# A minibinder for a C-deglycosylation enzyme beta subunit

The target was the beta subunit of a C-deglycosylation enzyme from Bacillota, or possibly one domain of it. The site comprised a strand near its N-terminus and neighbouring loops rich in methionine and tyrosine.

Target sequence: MAFAMRMKLNNQIIKEDSFKSMYINGKKHGFEFDVQLAYYRGHYLSDIDLLEVYCDGEKMPEEAVTFELNGKEMPIYKLKYAVTEFWSQVQLAKIRVIKKDGLDVGEHELELKLMLRVPYMQMGPDHQYMPLDSGDTVTVTIND

Starting binder, 84 residues: GFLVELELTDEDGDVIILKSSKKVPNEVIDAIMRIAWGGVVNPEYTLRDMARKLQRQVDEFSDPVDKAALQEFLDQLEEVIRNQ

Computed backbone of the complex, before any changes:
């Protein structure tokens, strides 16, 4: 029987209307957007197995990406240690990406790769958690 | 609820995709996840085993919306089985 399984929840993960350029001293230095979980049970941040941002097919460096929930912003490598920070479906997370000069005016493809584990679905010996694909791809428009 | 796509890849690399046409109630999503996960953790678990468990769960649901949503996945799985 098949033993590679993926469940994808393809609904409204990236909040397109939240996408905007970030500025330091009046100059663009990146962009940000809000993310909503599709799964109603929610997750601890340490359940995030993969968080990557691609813009126009280019992977944003991990060190350029931060994750904010409930006013607490952290670098991606710290998510695995965030065992007490719970992300529910009603809470928007904010992802910020540092990028020199931000994005040019026009349309851009924004892709979020987001893989979550479902810890209560660990059944059988040695013990894969079920992966939940919570990624999304949208087109965003920069007018500034 | 939300739209659901379940992707299974067998030992030969063949991919089976089951998709919802409408947003799926949370109880149905949980049931699909649990029943499909059996095939990941048990190498002797067959598509027919999965179909039997899905049918049992359809029968156990009392809400007709839940029954219909799960039946949609079961119907697709049974078509895959018939075509093997």

All structures and binding effects described here were computed, and none was measured.

In the starting model, the binder's first strand paired with the target's strand, binder E5, E7 and T9 forming backbone hydrogen bonds with target K8, R6 and A4. The binder's first helix lay alongside. Its D30 hydrogen-bonded to target Y39 and Y40 and formed a salt bridge with R41, while its M33 and W37 nestled among the target's methionines, W37 also hydrogen-bonding to the backbone of M121.

Each round altered the best design so far and was judged against it. Substitutions always refer to binder residues.

## The paired strand and its surroundings

Round 1 tried E44->K at a loop position with no steady target contact. Predicted binding was essentially unchanged, and the substitution was dropped. The lysine only grazed target M1, so the charge reversal probably took place too far from any partner to matter.

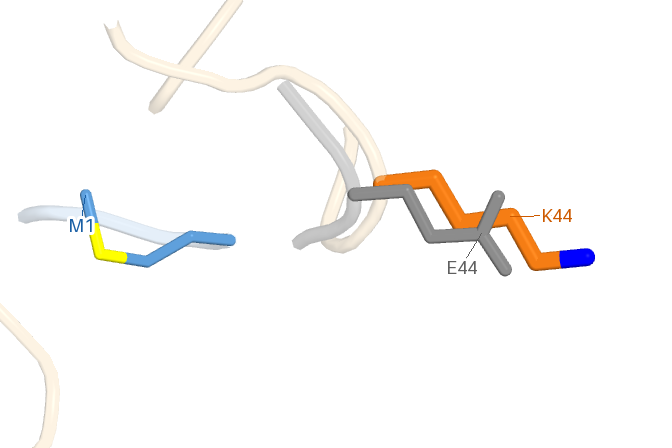
Binder E44->K beside target M1, with the old side chain gray, the new one orange and target residues blue, as in all the close-ups. Only one of the repeated predictions is pictured each time, with dashes for its possible hydrogen bonds; a bond that most other predictions lack is treated as absent in the text.

In round 2, E7->N replaced a strand residue whose backbone hydrogen-bonded to target R6. It too was predicted to leave binding about the same, and was not kept. Asparagine preserved that bond, which needs no particular side chain, although binder F2 lost contact with target L9.

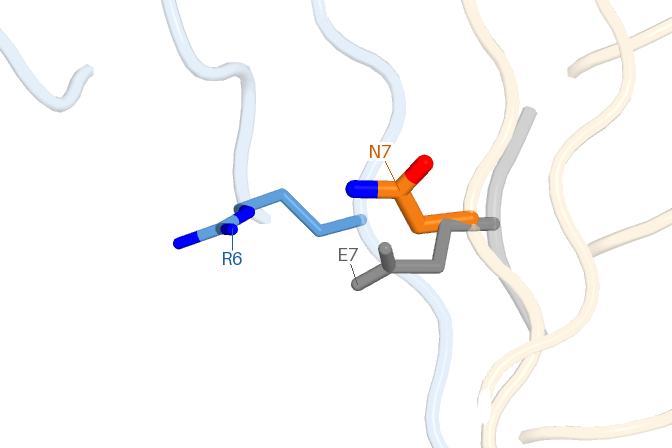
Binder E7->N with target R6.

Round 3 combined M33->V + P43->K. In the helix, M33 had touched target M7, Y39, V118, M121 and M130, while P43 in the loop only brushed target M1. The pair made no appreciable difference to predicted binding and was set aside. Valine no longer reached Y39 or V118, and binder D30 lost its hydrogen bond to Y39. However, K43 gained a backbone bond with M1, and binder I29 met target Y40. Gains and losses may have cancelled, but neither substitution was tested alone.

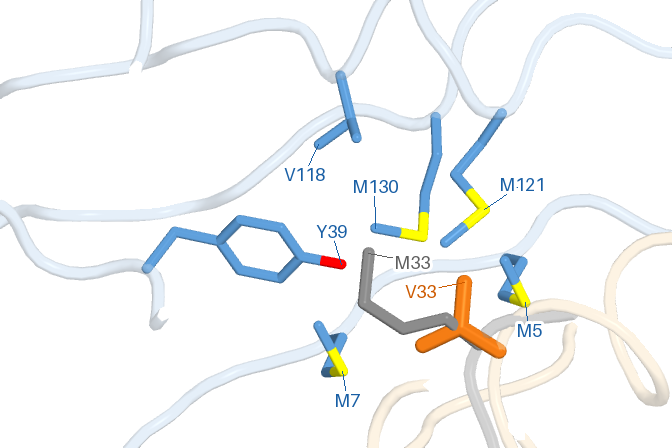
Binder M33->V among target M5, M7, Y39, V118, M121 and M130.

F2->L, in round 4, exchanged the ring that rested against target L9, N11 and A38. Binding was predicted to hold steady, so phenylalanine stayed. Leucine touched the same residues, suggesting that this spot had no special need for an aromatic ring.

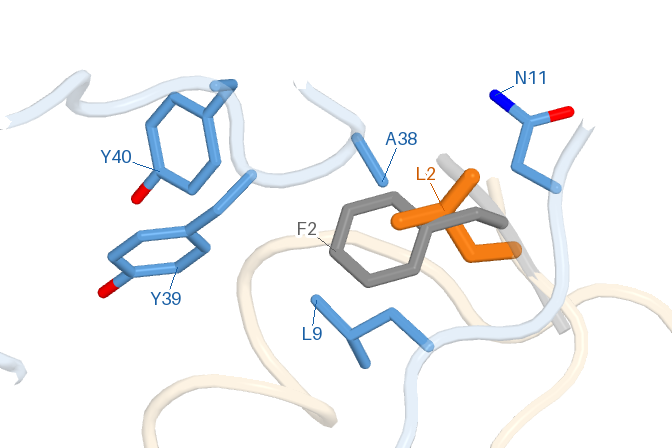
Binder F2->L near target L9, N11, A38, Y39 and Y40.

Round 5 made E7->L, again at the residue paired through its backbone with target R6. This was predicted to impair binding and was discarded. The complex could not be modelled with confidence, so no contacts were available to explain the loss. Since asparagine had been tolerated, a hydrophobic side chain may have been a poor neighbour for the arginine.

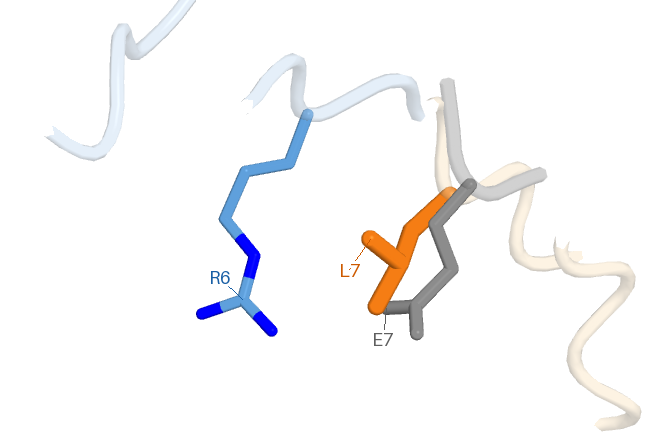
Binder E7->L with target R6.

Round 6 introduced F2->N where phenylalanine lay against target L9, N11 and A38. The substitution was predicted to improve binding, and it became part of the best design so far. Asparagine retained those contacts and added a hydrogen bond to the backbone of A38. Neither phenylalanine nor leucine has a side chain able to make such a bond, which probably explained the advantage.

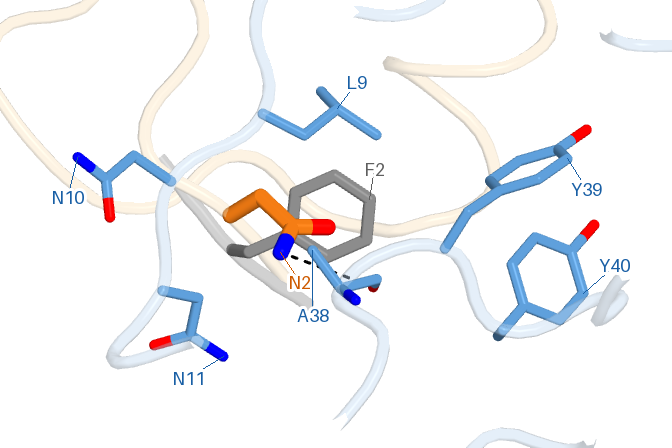
Binder F2->N near target L9, N10, N11, A38, Y39 and Y40.

## The helix face, the adjoining loop and the strand's tip

In round 7, Y45->L altered a loop residue that leaned on target F3 and shared a backbone hydrogen bond with target M1. Binding was predicted to improve, and leucine was carried forward. It kept the backbone bond but gave up the F3 contact. Elsewhere, binder V40 reached target F3, binder P43 met A2 and binder M33 met L132, while binder L6 parted from M7. Removing the bulky ring may have let the loop and helix settle more comfortably against the target.

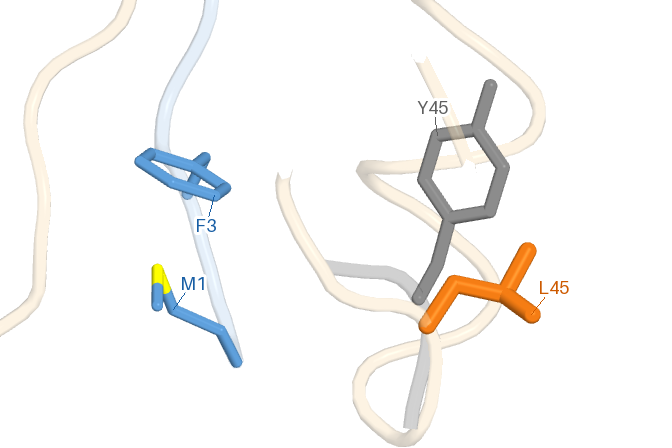
Binder Y45->L beside target M1 and F3.

W37->F followed in round 8, at a helix position touching target M5, Q128, Y129, M130 and P131. It was predicted to impair binding severely, and tryptophan was retained. Phenylalanine lay against M121, M123, Q128, Y129 and M130 but missed M5 and P131, and some of round 7's new contacts disappeared. The smaller ring apparently could not span the gap between the target's strand and loop. It also lacked the indole NH that lets tryptophan donate a hydrogen bond.

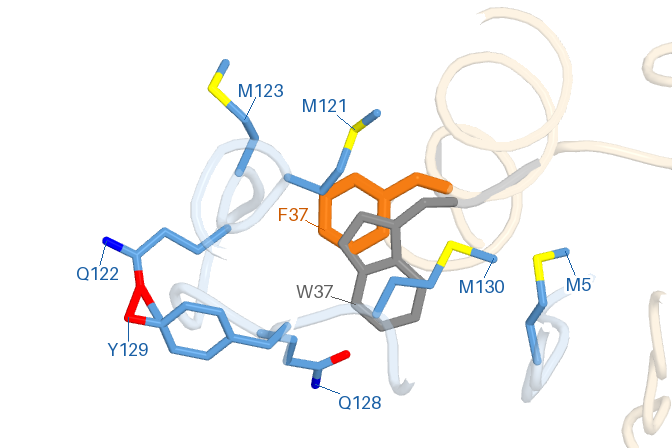
Binder W37->F among target M5, M121, M123, Q128, Y129 and M130.

Round 9 joined L3->Y + G38->E. The strand residue L3 had made a backbone hydrogen bond with target N10, whereas G38 in the helix had no lasting target contact. Together they were predicted to improve binding, and both entered the best design so far. The new residues made only glancing contact, Y3 with target K8, L9 and N10, and E38 with target M123. Elsewhere, binder E5 gained a salt bridge with target R6, binder R34 reached M123 and binder V41 reached Q128, although binder A36 left M5. Replacing glycine may have steadied the helix, but the gain could not be assigned to either substitution.

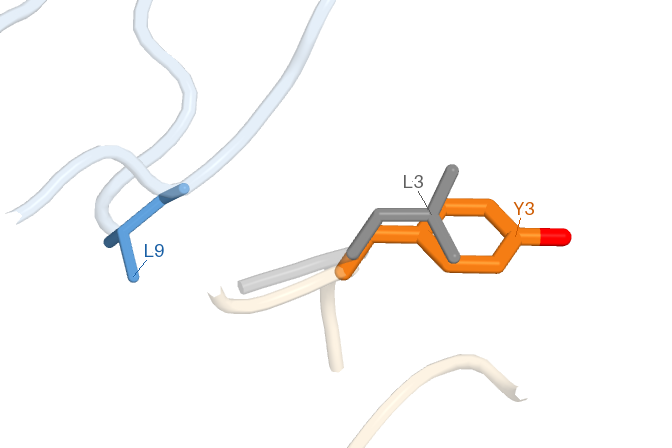
Binder L3->Y beside target L9.

Round 10 tested L45->M at the loop residue whose backbone bonded to target M1. A large loss of binding was predicted, so leucine remained. Methionine merely skimmed M1 and F3, and both the backbone bond and the salt bridge from binder E5 to target R6 vanished. Compact, branched leucine perhaps positioned this loop better than either flexible methionine or bulky tyrosine.

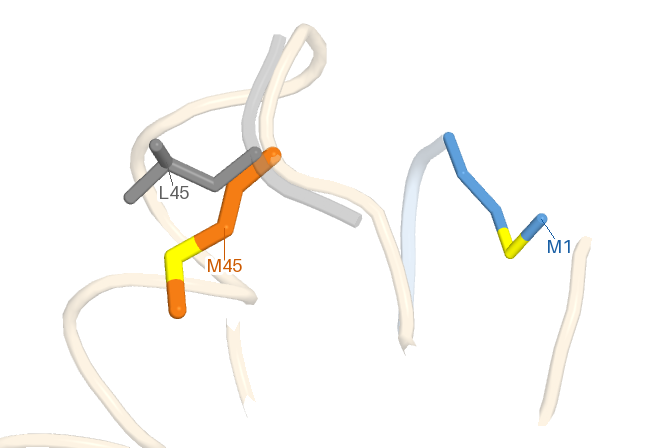
Binder L45->M with target M1.

In round 11, V40->W enlarged a helix residue that sat against target M5. This was predicted to impair binding greatly and was rejected. Tryptophan touched target P131 instead, and despite some new helix contacts, the backbone bonds from binder E5 and E7 to target K8 and R6 were lost. The ring probably needed more room than was available and displaced the paired strands.

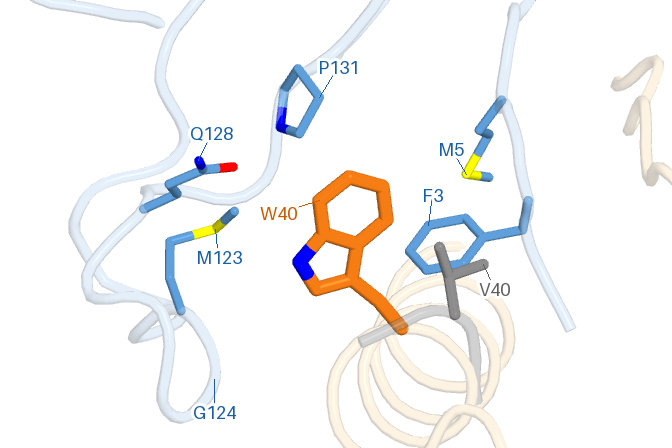
Binder V40->W among target F3, M5, M123, G124, Q128 and P131.

P43->G, in round 12, replaced a proline that by then formed a backbone hydrogen bond with target M1. Predicted binding fell sharply, and proline was kept. Glycine only brushed M1 and A2, and binder L45 also lost its bond to M1. Lysine had made a backbone bond from position 43 in round 3, so glycine's flexibility seemed a likelier cause than a strict need for proline.

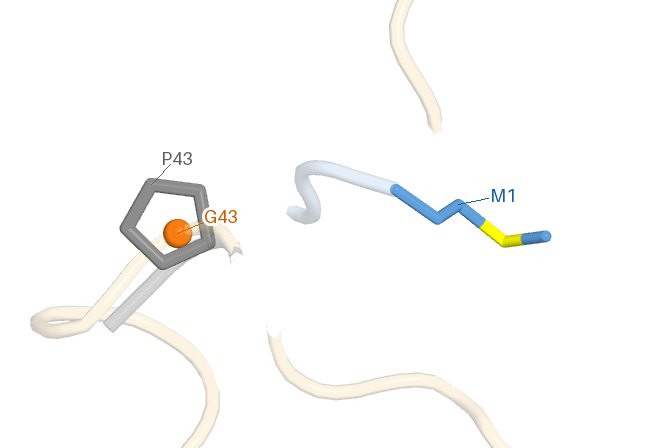
Binder P43->G with target M1.

## The middle of the paired strand

Round 13 made E7->D, shortening a glutamate that now engaged target R6 through a salt bridge as well as its backbone. The substitution was predicted to impair binding and was not adopted. Aspartate kept both interactions, and binder A36 gained contact with target M5, so the contacts did not explain the decline. Aspartate's weaker preference for strands may have contributed, though the similarly shaped asparagine had been tolerated in the starting design.

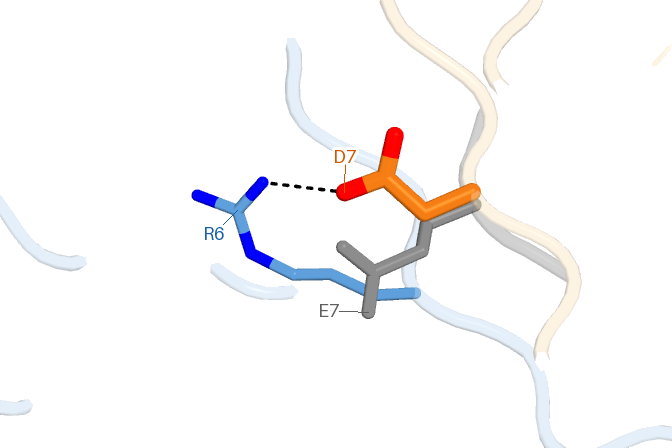
Binder E7->D with target R6.

In round 14, E7->T replaced the same glutamate, with its backbone bond and salt bridge to target R6. Weaker binding was again predicted, and glutamate stayed. Threonine preserved the backbone bond but could not form the salt bridge. Charge alone did not account for this position, given the aspartate result, and asparagine had been tested before the bridge appeared. Once it had, glutamate's length and charge together seemed to suit R6 best.

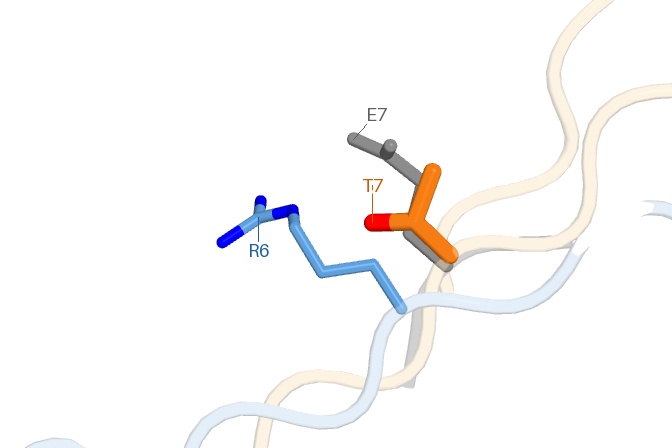
Binder E7->T with target R6.

Round 15 placed T9->F where the binder's backbone paired with target A4. It was predicted to impair binding markedly and was dropped. Phenylalanine maintained the pairing and added contacts with A4 and M5, but binder E5 lost its salt bridge to target R6, and binder L45 its bond to M1. Accommodating the ring may have shifted the interface at a cost greater than the local gain.

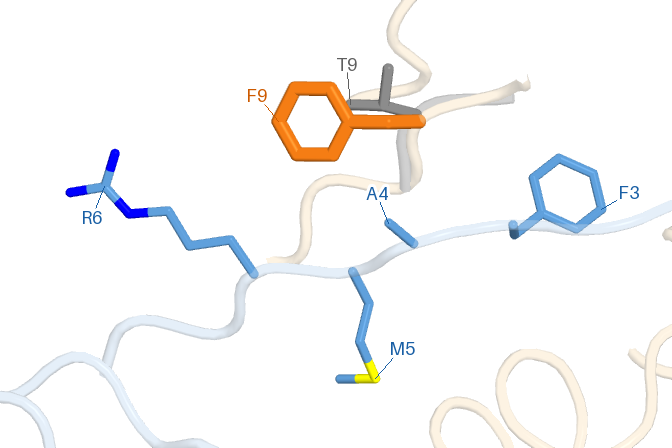
Binder T9->F beside target F3, A4, M5 and R6.

T9->R, in round 16, changed the same partner of target A4. The predicted loss of binding was also large, and threonine remained. Arginine scarcely touched F3 and A4, and the backbone bond was gone. Binder D10 lost contact with target F3, and binder W37 with M5. Two chemically different large residues had fared badly, suggesting that threonine's small, strand-favoring shape mattered.

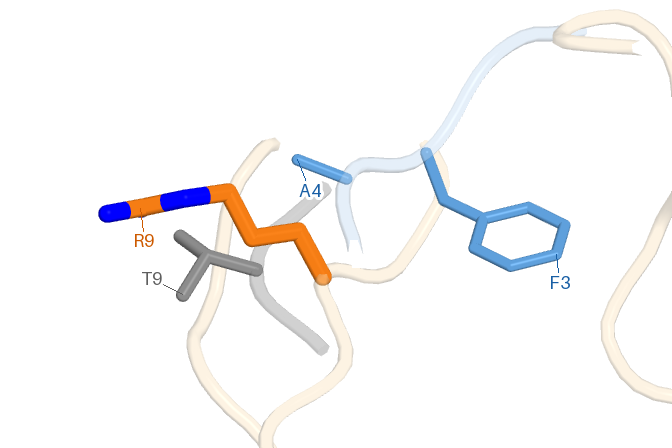
Binder T9->R beside target F3 and A4.

Round 17 tried L8->K at a strand residue lying against target F3 and M5. Binding was predicted to suffer heavily, and the substitution was discarded. Lysine still touched F3 but not M5. The hydrogen bond from binder N2 to target A38 and the salt bridge from binder E5 to target R6 also disappeared. A charge was probably costly in this hydrophobic patch, with effects spreading along the strand.

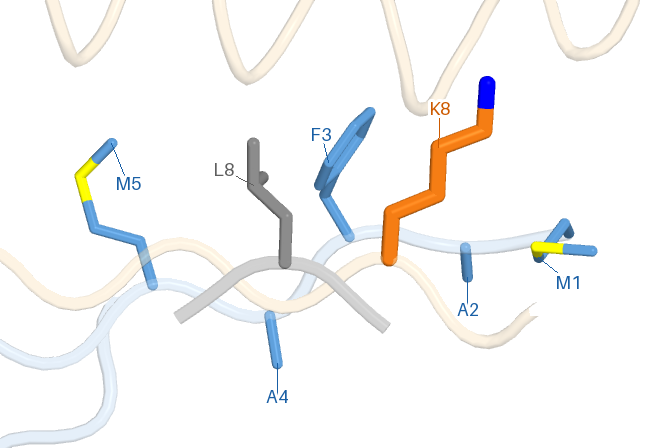
Binder L8->K beside target M1, A2, F3, A4 and M5.

## The whole interface

The best design overall came from round 9 and carried F2->N + L3->Y + G38->E + Y45->L. It was predicted to bind far better than the starting design, and its interface was modelled with confidence.

Final binder: GNYVELELTDEDGDVIILKSSKKVPNEVIDAIMRIAWEGVVNPELTLRDMARKLQRQVDEFSDPVDKAALQEFLDQLEEVIRNQ

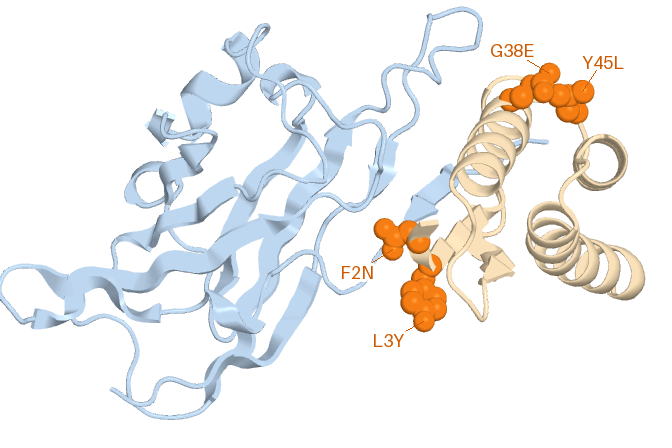
The final complex, with the target pale blue, the binder pale orange and the side chains that differ from the start shown as orange spheres.

The predictions favored a binder strand paired with target A4, R6 and K8 through positions 9, 7 and 5. Along it, they preferred small threonine at 9, hydrophobic leucine at 8 against target F3 and M5, and glutamate at 7, which joined binder E5 in forming salt bridges with R6. At position 2, asparagine supplied a hydrogen bond to the target's A38 backbone.

On the helix, the models favored tryptophan at 37, bridging target M5 and the stretch from M121 to P131, and compact valine at 40. Binder M33 covered target M7 and nearby hydrophobic residues, while binder D30, never varied, engaged Y39, Y40 and R41. In the loop, proline at 43 and leucine at 45 held backbone bonds to target M1. Y3 and E38 were supported only as a pair.

The predictions argued against bulk at 9 or 40, lysine at 8, a smaller ring at 37, glycine at 43, methionine at 45, and leucine, aspartate or threonine at 7. Overall, they favored side chains that fitted their own patch while leaving the backbone pairing intact.